Designing a nanobody against an archaeal radical SAM protein

A phenylalanine on a loop, beside helices rich in glutamate, marks this site on a radical SAM protein from a Thermoprotei archaeon. All structures and binding outcomes here come from computation, not from measurement.

Target: MKGVVGVSHVSLSSIVEMPALVEEISQIQELDEKRWMGYQTGIETGSPRFIRKLMPFKPYPFKPEEWPEVVEEAFSISTENNWIPVAMLIVNLLGENEDDVVRTTKLVERLKDYKSLVIPFLYGP

Starting nanobody: EVQLVESGGGLVQPGGSLRLSCAASGSIKYYFRMAWYRQAPGKGRELVAGIRGRHRTDYADSVKGRFTISRDNAKNTLYLQMNSLRPEDTAVYYCAFGRRFSYDESDFPYWGQGTLVTVSS

The two are predicted to dock like this:
Amino acid sequence: MKGVVGVSHVSLSSIVEMPALVEEISQIQELDEKRWMGYQTGIETGSPRFIRKLMPFKPYPFKPEEWPEVVEEAFSISTENNWIPVAMLIVNLLGENEDDVVRTTKLVERLKDYKSLVIPFLYGP
Amino acid sequence: EVQLVESGGGLVQPGGSLRLSCAASGSIKYYFRMAWYRQAPGKGRELVAGIRGRHRTDYADSVKGRFTISRDNAKNTLYLQMNSLRPEDTAVYYCAFGRRFSYDESDFPYWGQGTLVTVSS
Repeated sequence: MKGVVGVSHVSLSSIVEMPALVEEISQIQELDEKRWMGYQTGIETGSPRFIRKLMPFKPYPFKPEEWPEVVEEAFSISTENNWIPVAMLIVNLLGENEDDVVRTTKLVERLKDYKSLVIPFLYGP
Repeated sequence: EVQLVESGGGLVQPGGSLRLSCAASGSIKYYFRMAWYRQAPGKGRELVAGIRGRHRTDYADSVKGRFTISRDNAKNTLYLQMNSLRPEDTAVYYCAFGRRFSYDESDFPYWGQGTLVTVSS
């Protein structure tokens, strides 16, 4: 990575809610294809069911059922503006069923289209 | 707030083509749903085609393979290319933009006034 400028934690919902601010910061920081800005963020899960159950305010102002699309749109806005999400994913969540895993897997596959780092963290006691 | 104006409607023979345009008064690149709806006389309004996010498109079964939705962010315009038109495509066509991840009509705050498409011999 060349010319990467680091930022603290930014929520994916904030990226989607305020994309004009993302553009403005990119212009001020003079970001381009050779100068990218990284930020830390959380996906946690691609399952709307688990978002609703465990962290229903994570996608606010969007609804839990919108979360996979919020994540992908935030990644798209980030890539377009030379921001790189360093995004946390929690694996092996207690009470996770097969459909939850499939939904997270499908989301991760879609996120491969964008410049990012998706970091899995194993959930454990 | 954005204002939407449709154009490109008219009278066309069966089998013909039309291209509808929906010009927006401002930037369109951050709307999460952009859609074309239509309403035939005496019927409810129905989804014809939509764009979800950057890349994904959806089509009603009745138009799949004949209609193509697209957008041009530089021109702030949404398009509907309609080919192989049939009499049952006769309707007023509306564009709608929203910032929710839904095709529910109630989630679209911005609608055009409509453009009439008539398919008749």

Numbering is sequential along each chain. Each mutant is made from the parent, the best design so far, and compared with it.

What happens when the binder's CDR3 takes the mutation Phe101 to Met?

Prediction: The mutant is predicted to bind worse. The ring lies against the target's Val16, Phe62, Glu66, Glu69, Val70 and Glu73. Methionine misses Val16 and Phe62, suggesting that a slim chain fills this space less well.

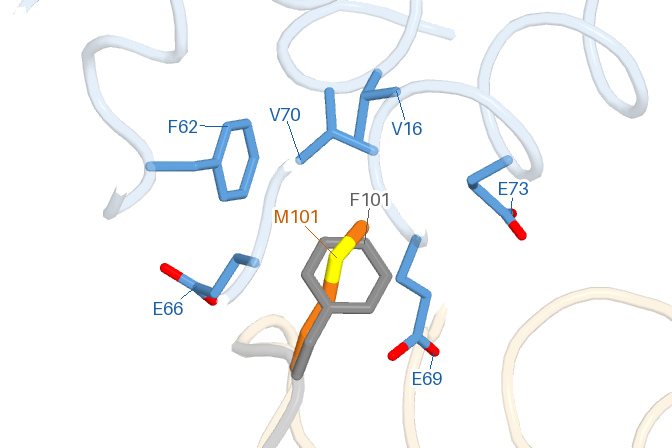
Phe101 to Met, with the old side chain gray, the new one orange, and target residues, including Val16 and Phe62, blue. Dashes in these pictures mark polar contacts in a single prediction; some don't hold up in repeat predictions, and the text doesn't count them.

How about Tyr30 to Ile, in CDR1?

Prediction: The modelled interface deteriorates sharply. Tyrosine rests on the target's Pro19 and Ile77, which a shorter, branched chain may struggle to span. The mutant cannot be placed reliably, so its contacts are unknown.

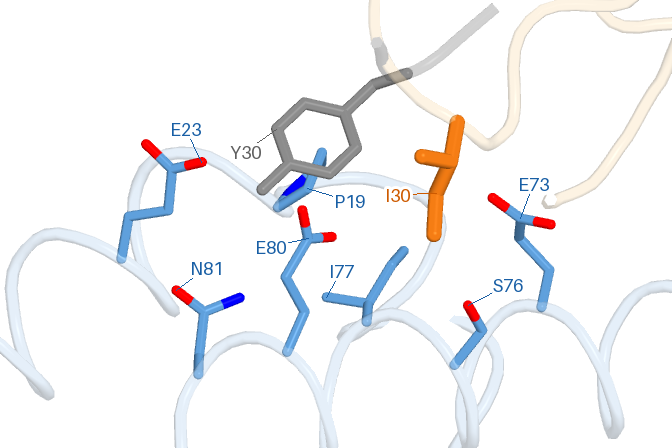
Tyr30 to Ile, overlaid on the parent's pose near target Pro19 and Ile77.

Does Arg54 to Lys, in CDR2, make a difference?

Prediction: Predicted binding is stronger, and this mutant becomes the parent. Lysine keeps the salt bridge to target Glu80 but drops the hydrogen bond to Ser76, while the binder's Arg52 loses its bridge to target Glu69. These contacts do not explain the gain.

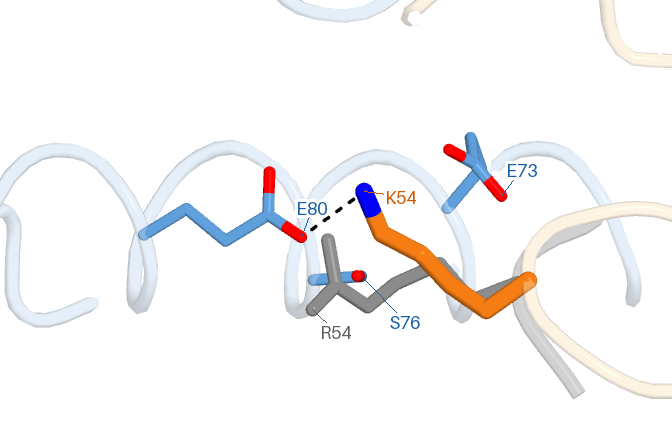
Arg54 to Lys beside target Glu73, Ser76 and Glu80.

What follows from Arg33 to Thr, in CDR1?

Prediction: The modelled interface improves, and the mutation is kept. Threonine makes no lasting contact, but the binder's Arg52 takes over the salt bridge to target Glu69. Perhaps the arginines compete for that partner. Meanwhile, binder Lys54 switches from target Glu80 to Glu73, and binder Arg56 leaves both target Glu72 and the like-charged Arg110.

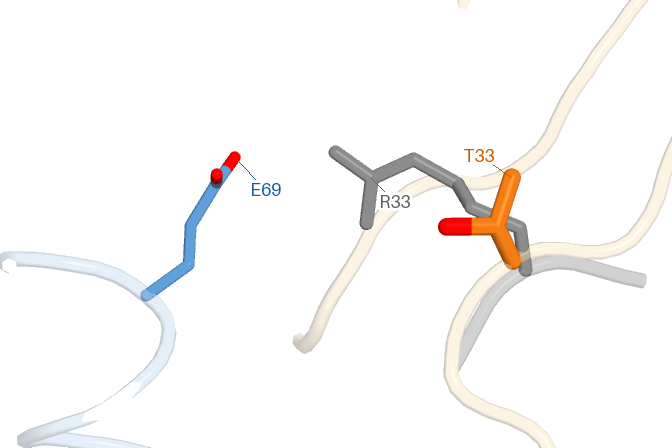
Arg33 to Thr beside target Glu69.

What if Phe32 to Lys, Lys54 to His and Phe101 to Asn come together, one in each CDR?

Prediction: This is a large predicted loss. In the parent, both phenylalanines touch target Val16 and Glu73, and the lysine pairs with Glu73. Replacing rings with polar groups probably costs hydrophobic packing, but the mutant has no dependable pose, and no single mutation can be blamed.

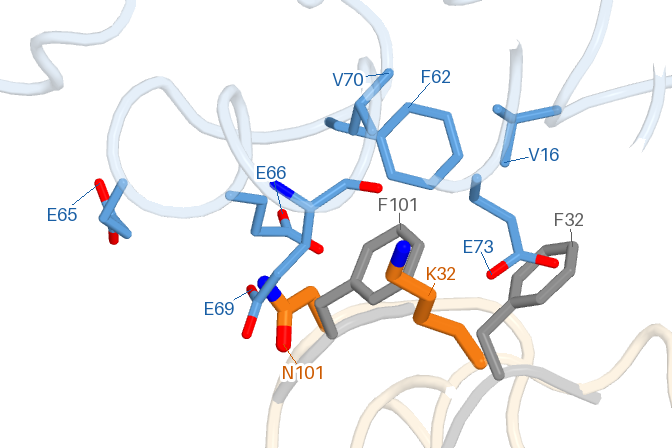
Phe101 to Asn and Phe32 to Lys, overlaid on the parent's pose near target Val16, Phe62 and Glu73.

And Arg56 to Asn and Thr57 to Ile in CDR2, with Ser102 to Thr in CDR3?

Prediction: The mutant is predicted to bind better, and all three mutations carry forward. Asn56 hydrogen-bonds to target Glu69, which arginine only grazes. Thr102, unlike serine, settles against target Glu66, and binder Arg100 gains a salt bridge there. Position 57 makes no stable contact either way. The credit belongs to the set.

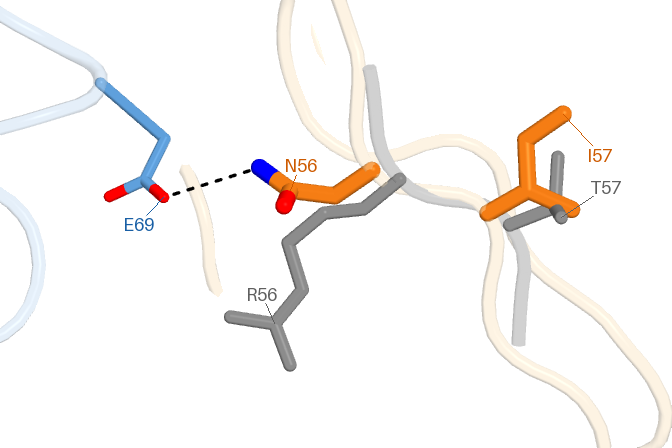
Arg56 to Asn and Thr57 to Ile, with target Glu69.

How does the binder fare with Lys29 to Tyr in CDR1, plus Arg100 to Tyr and Thr102 to Lys in CDR3?

Prediction: Predicted binding is much weaker. The tyrosines touch target Pro19 and Phe62, but the salt bridges to Glu23 and Glu66 disappear, as does position 102's packing. Binder Tyr30 also lets go of target Glu23 and Ile77. The lost charge pairs plausibly contribute on so acidic a surface.

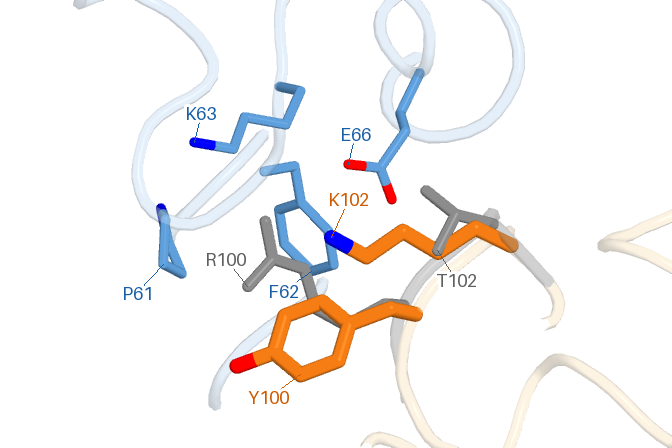
Arg100 to Tyr and Thr102 to Lys near target Phe62 and Glu66.

What does Tyr30 to Asp do?

Prediction: The modelled interface deteriorates. In this parent, tyrosine covers target Pro19 and Ile77 and hydrogen-bonds to Glu23. Aspartate holds none of them, and binder Lys29 loses its bridge to Glu23. A short acid seems ill suited to a nonpolar patch edged by glutamate.

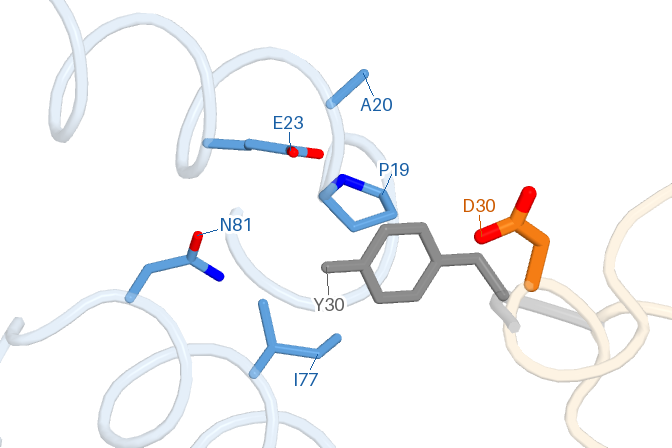
Tyr30 to Asp near target Pro19, Glu23 and Ile77.

What comes of a larger ring, Phe101 to Trp?

Prediction: The mutant is predicted to bind far worse. Tryptophan retains the backbone hydrogen bond to target Glu66 but loses Val16 and Glu73, and the binder's Arg52 and Asn56 release target Glu69. Despite new contacts elsewhere, the added bulk probably disturbs the fit.

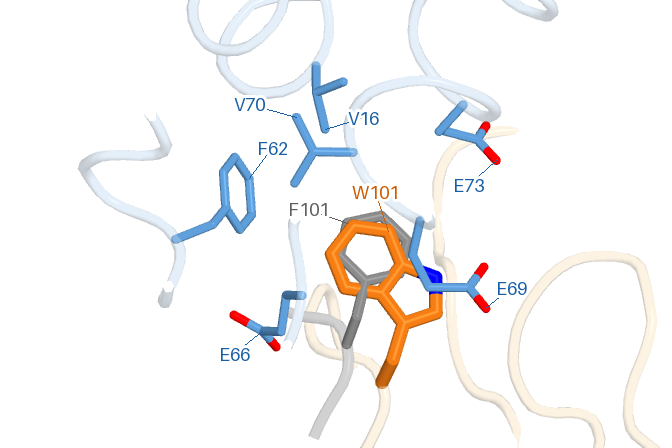
Phe101 to Trp among target Val16, Phe62, Val70 and Glu73.

What about Tyr30 to Arg, combined with Arg99 to Thr and Phe101 to Tyr in CDR3?

Prediction: A large predicted loss results. Arg30 trades target Pro19 and Glu23 for salt bridges to Glu73 and Glu80. Thr99 gives up a faint touch on target Phe62, and Tyr101 misses target Val16 and Glu73. The binder's Lys29 and Lys54 lose their bridges, so the new charge pairs may merely replace old ones.

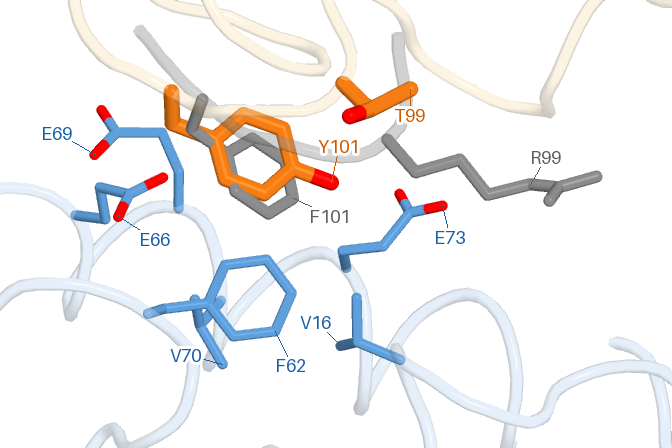
Phe101 to Tyr and Arg99 to Thr near target Val16, Phe62 and Glu73.

How does Arg100 to Ile compare with the parent?

Prediction: Predicted binding is weaker. Arginine hydrogen-bonds to the backbone of target Pro61, lies along Phe62 and pairs with Glu66. Isoleucine, short and without a side-chain donor, only brushes Glu66. A new bridge from binder Asp107 to target Lys63 apparently cannot compensate.

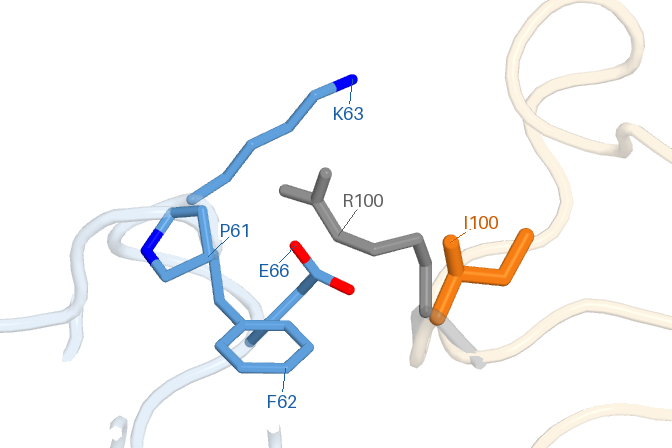
Arg100 to Ile beside target Pro61, Phe62 and Glu66.

And Arg100 to Lys?

Prediction: Predicted binding is about the same, and the parent stays. Lysine keeps the contacts with target Pro61 and Phe62 without bridging to Glu66. A long, positive hydrogen-bond donor may therefore matter more than that particular bridge.

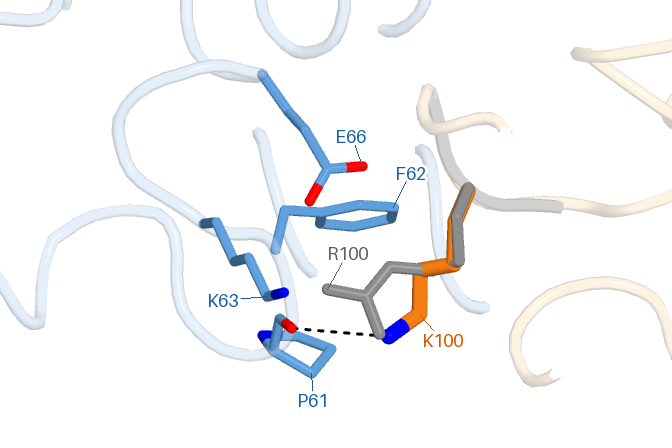
Arg100 to Lys beside target Pro61, Phe62 and Glu66.

Where do Lys29 to His, Asn56 to Arg and Arg100 to Tyr lead together?

Prediction: The modelled interface deteriorates greatly. His29 exchanges the bridge to target Glu23 for a hydrogen bond to Glu80, while Arg56 turns the hydrogen bond with target Glu69 into a salt bridge. Tyr100 keeps only target Phe62. Both mutants that replace Lys29 and Arg100 together fare badly, though neither separates their effects.

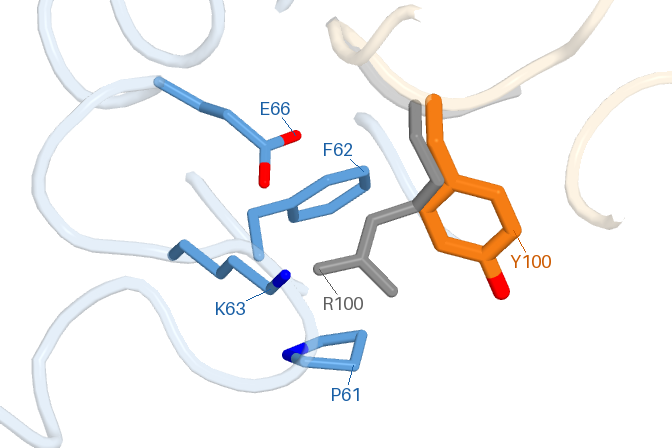
Arg100 to Tyr beside target Pro61, Phe62 and Glu66.

What does Phe101 to Tyr do by itself?

Prediction: The mutant is predicted to bind much worse. The ring still meets target Glu66 and Glu69 but loses Val16, Phe62, Val70 and Glu73. Only a hydroxyl is added, so this spot probably lacks room or a partner for it.

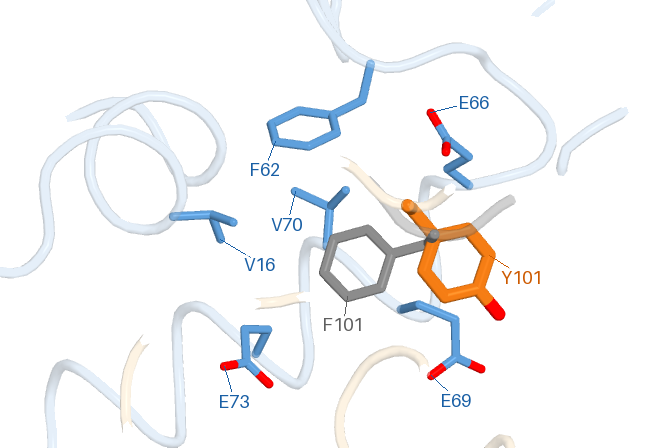
Phe101 to Tyr among target Val16, Phe62, Glu66 and Glu69.

Does Asp104 to Gln, in CDR3, change anything?

Prediction: The modelled interface is about as good as before, and the parent is retained. Aspartate pairs with target Lys63, whereas glutamine finds no regular partner, suggesting that this salt bridge adds little.

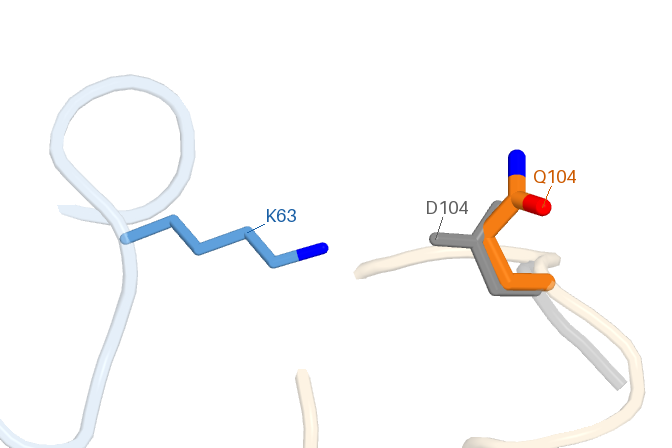
Asp104 to Gln beside target Lys63.

What of Arg52 to Asn in CDR2, with Arg100 to Ser and Phe101 to Ile?

Prediction: Predicted binding is far weaker. The parent's arginines bridge to target Glu69 and Glu66, and its ring packs against both. The mutant yields no trustworthy pose, so the loss of those interactions is only a likely explanation.

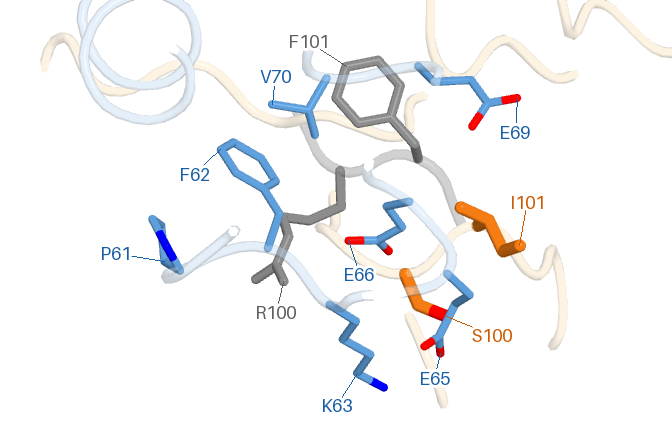
Phe101 to Ile and Arg100 to Ser, overlaid on the parent's pose near target Phe62, Glu66 and Val70.

The best design carries Arg33 to Thr, Arg54 to Lys, Arg56 to Asn, Thr57 to Ile and Ser102 to Thr. It is predicted to bind far better than the start, with a confidently modelled interface.

Final nanobody: EVQLVESGGGLVQPGGSLRLSCAASGSIKYYFTMAWYRQAPGKGRELVAGIRGKHNIDYADSVKGRFTISRDNAKNTLYLQMNSLRPEDTAVYYCAFGRRFTYDESDFPYWGQGTLVTVSS

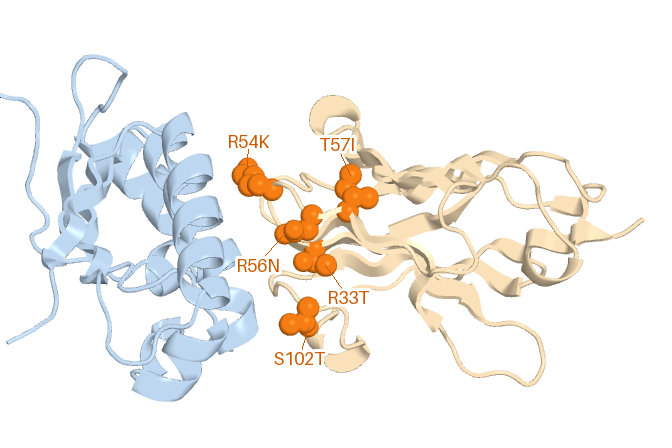
The final complex, with the target pale blue, the binder pale orange and the mutated side chains as orange spheres.

What, then, does this target want? The predictions favor phenylalanine at binder position 101, against target Val16, Phe62 and Val70, and tyrosine at 30, across target Pro19 and Ile77. Position 100 does best with arginine or lysine reaching the target's loop. Binder Phe32 and Lys29 also sit in the interface, though neither is tested alone.

Around this core, the predictions favor well-placed partners for the glutamates: the binder's Lys54 at target Glu73, and its Arg52 and Asn56 at target Glu69, with threonine preferred to arginine at 33. They disfavor methionine, tryptophan or tyrosine at 101, isoleucine or aspartate at 30, and isoleucine at 100. Even on this acidic surface, an extra salt bridge is no guarantee of stronger predicted binding.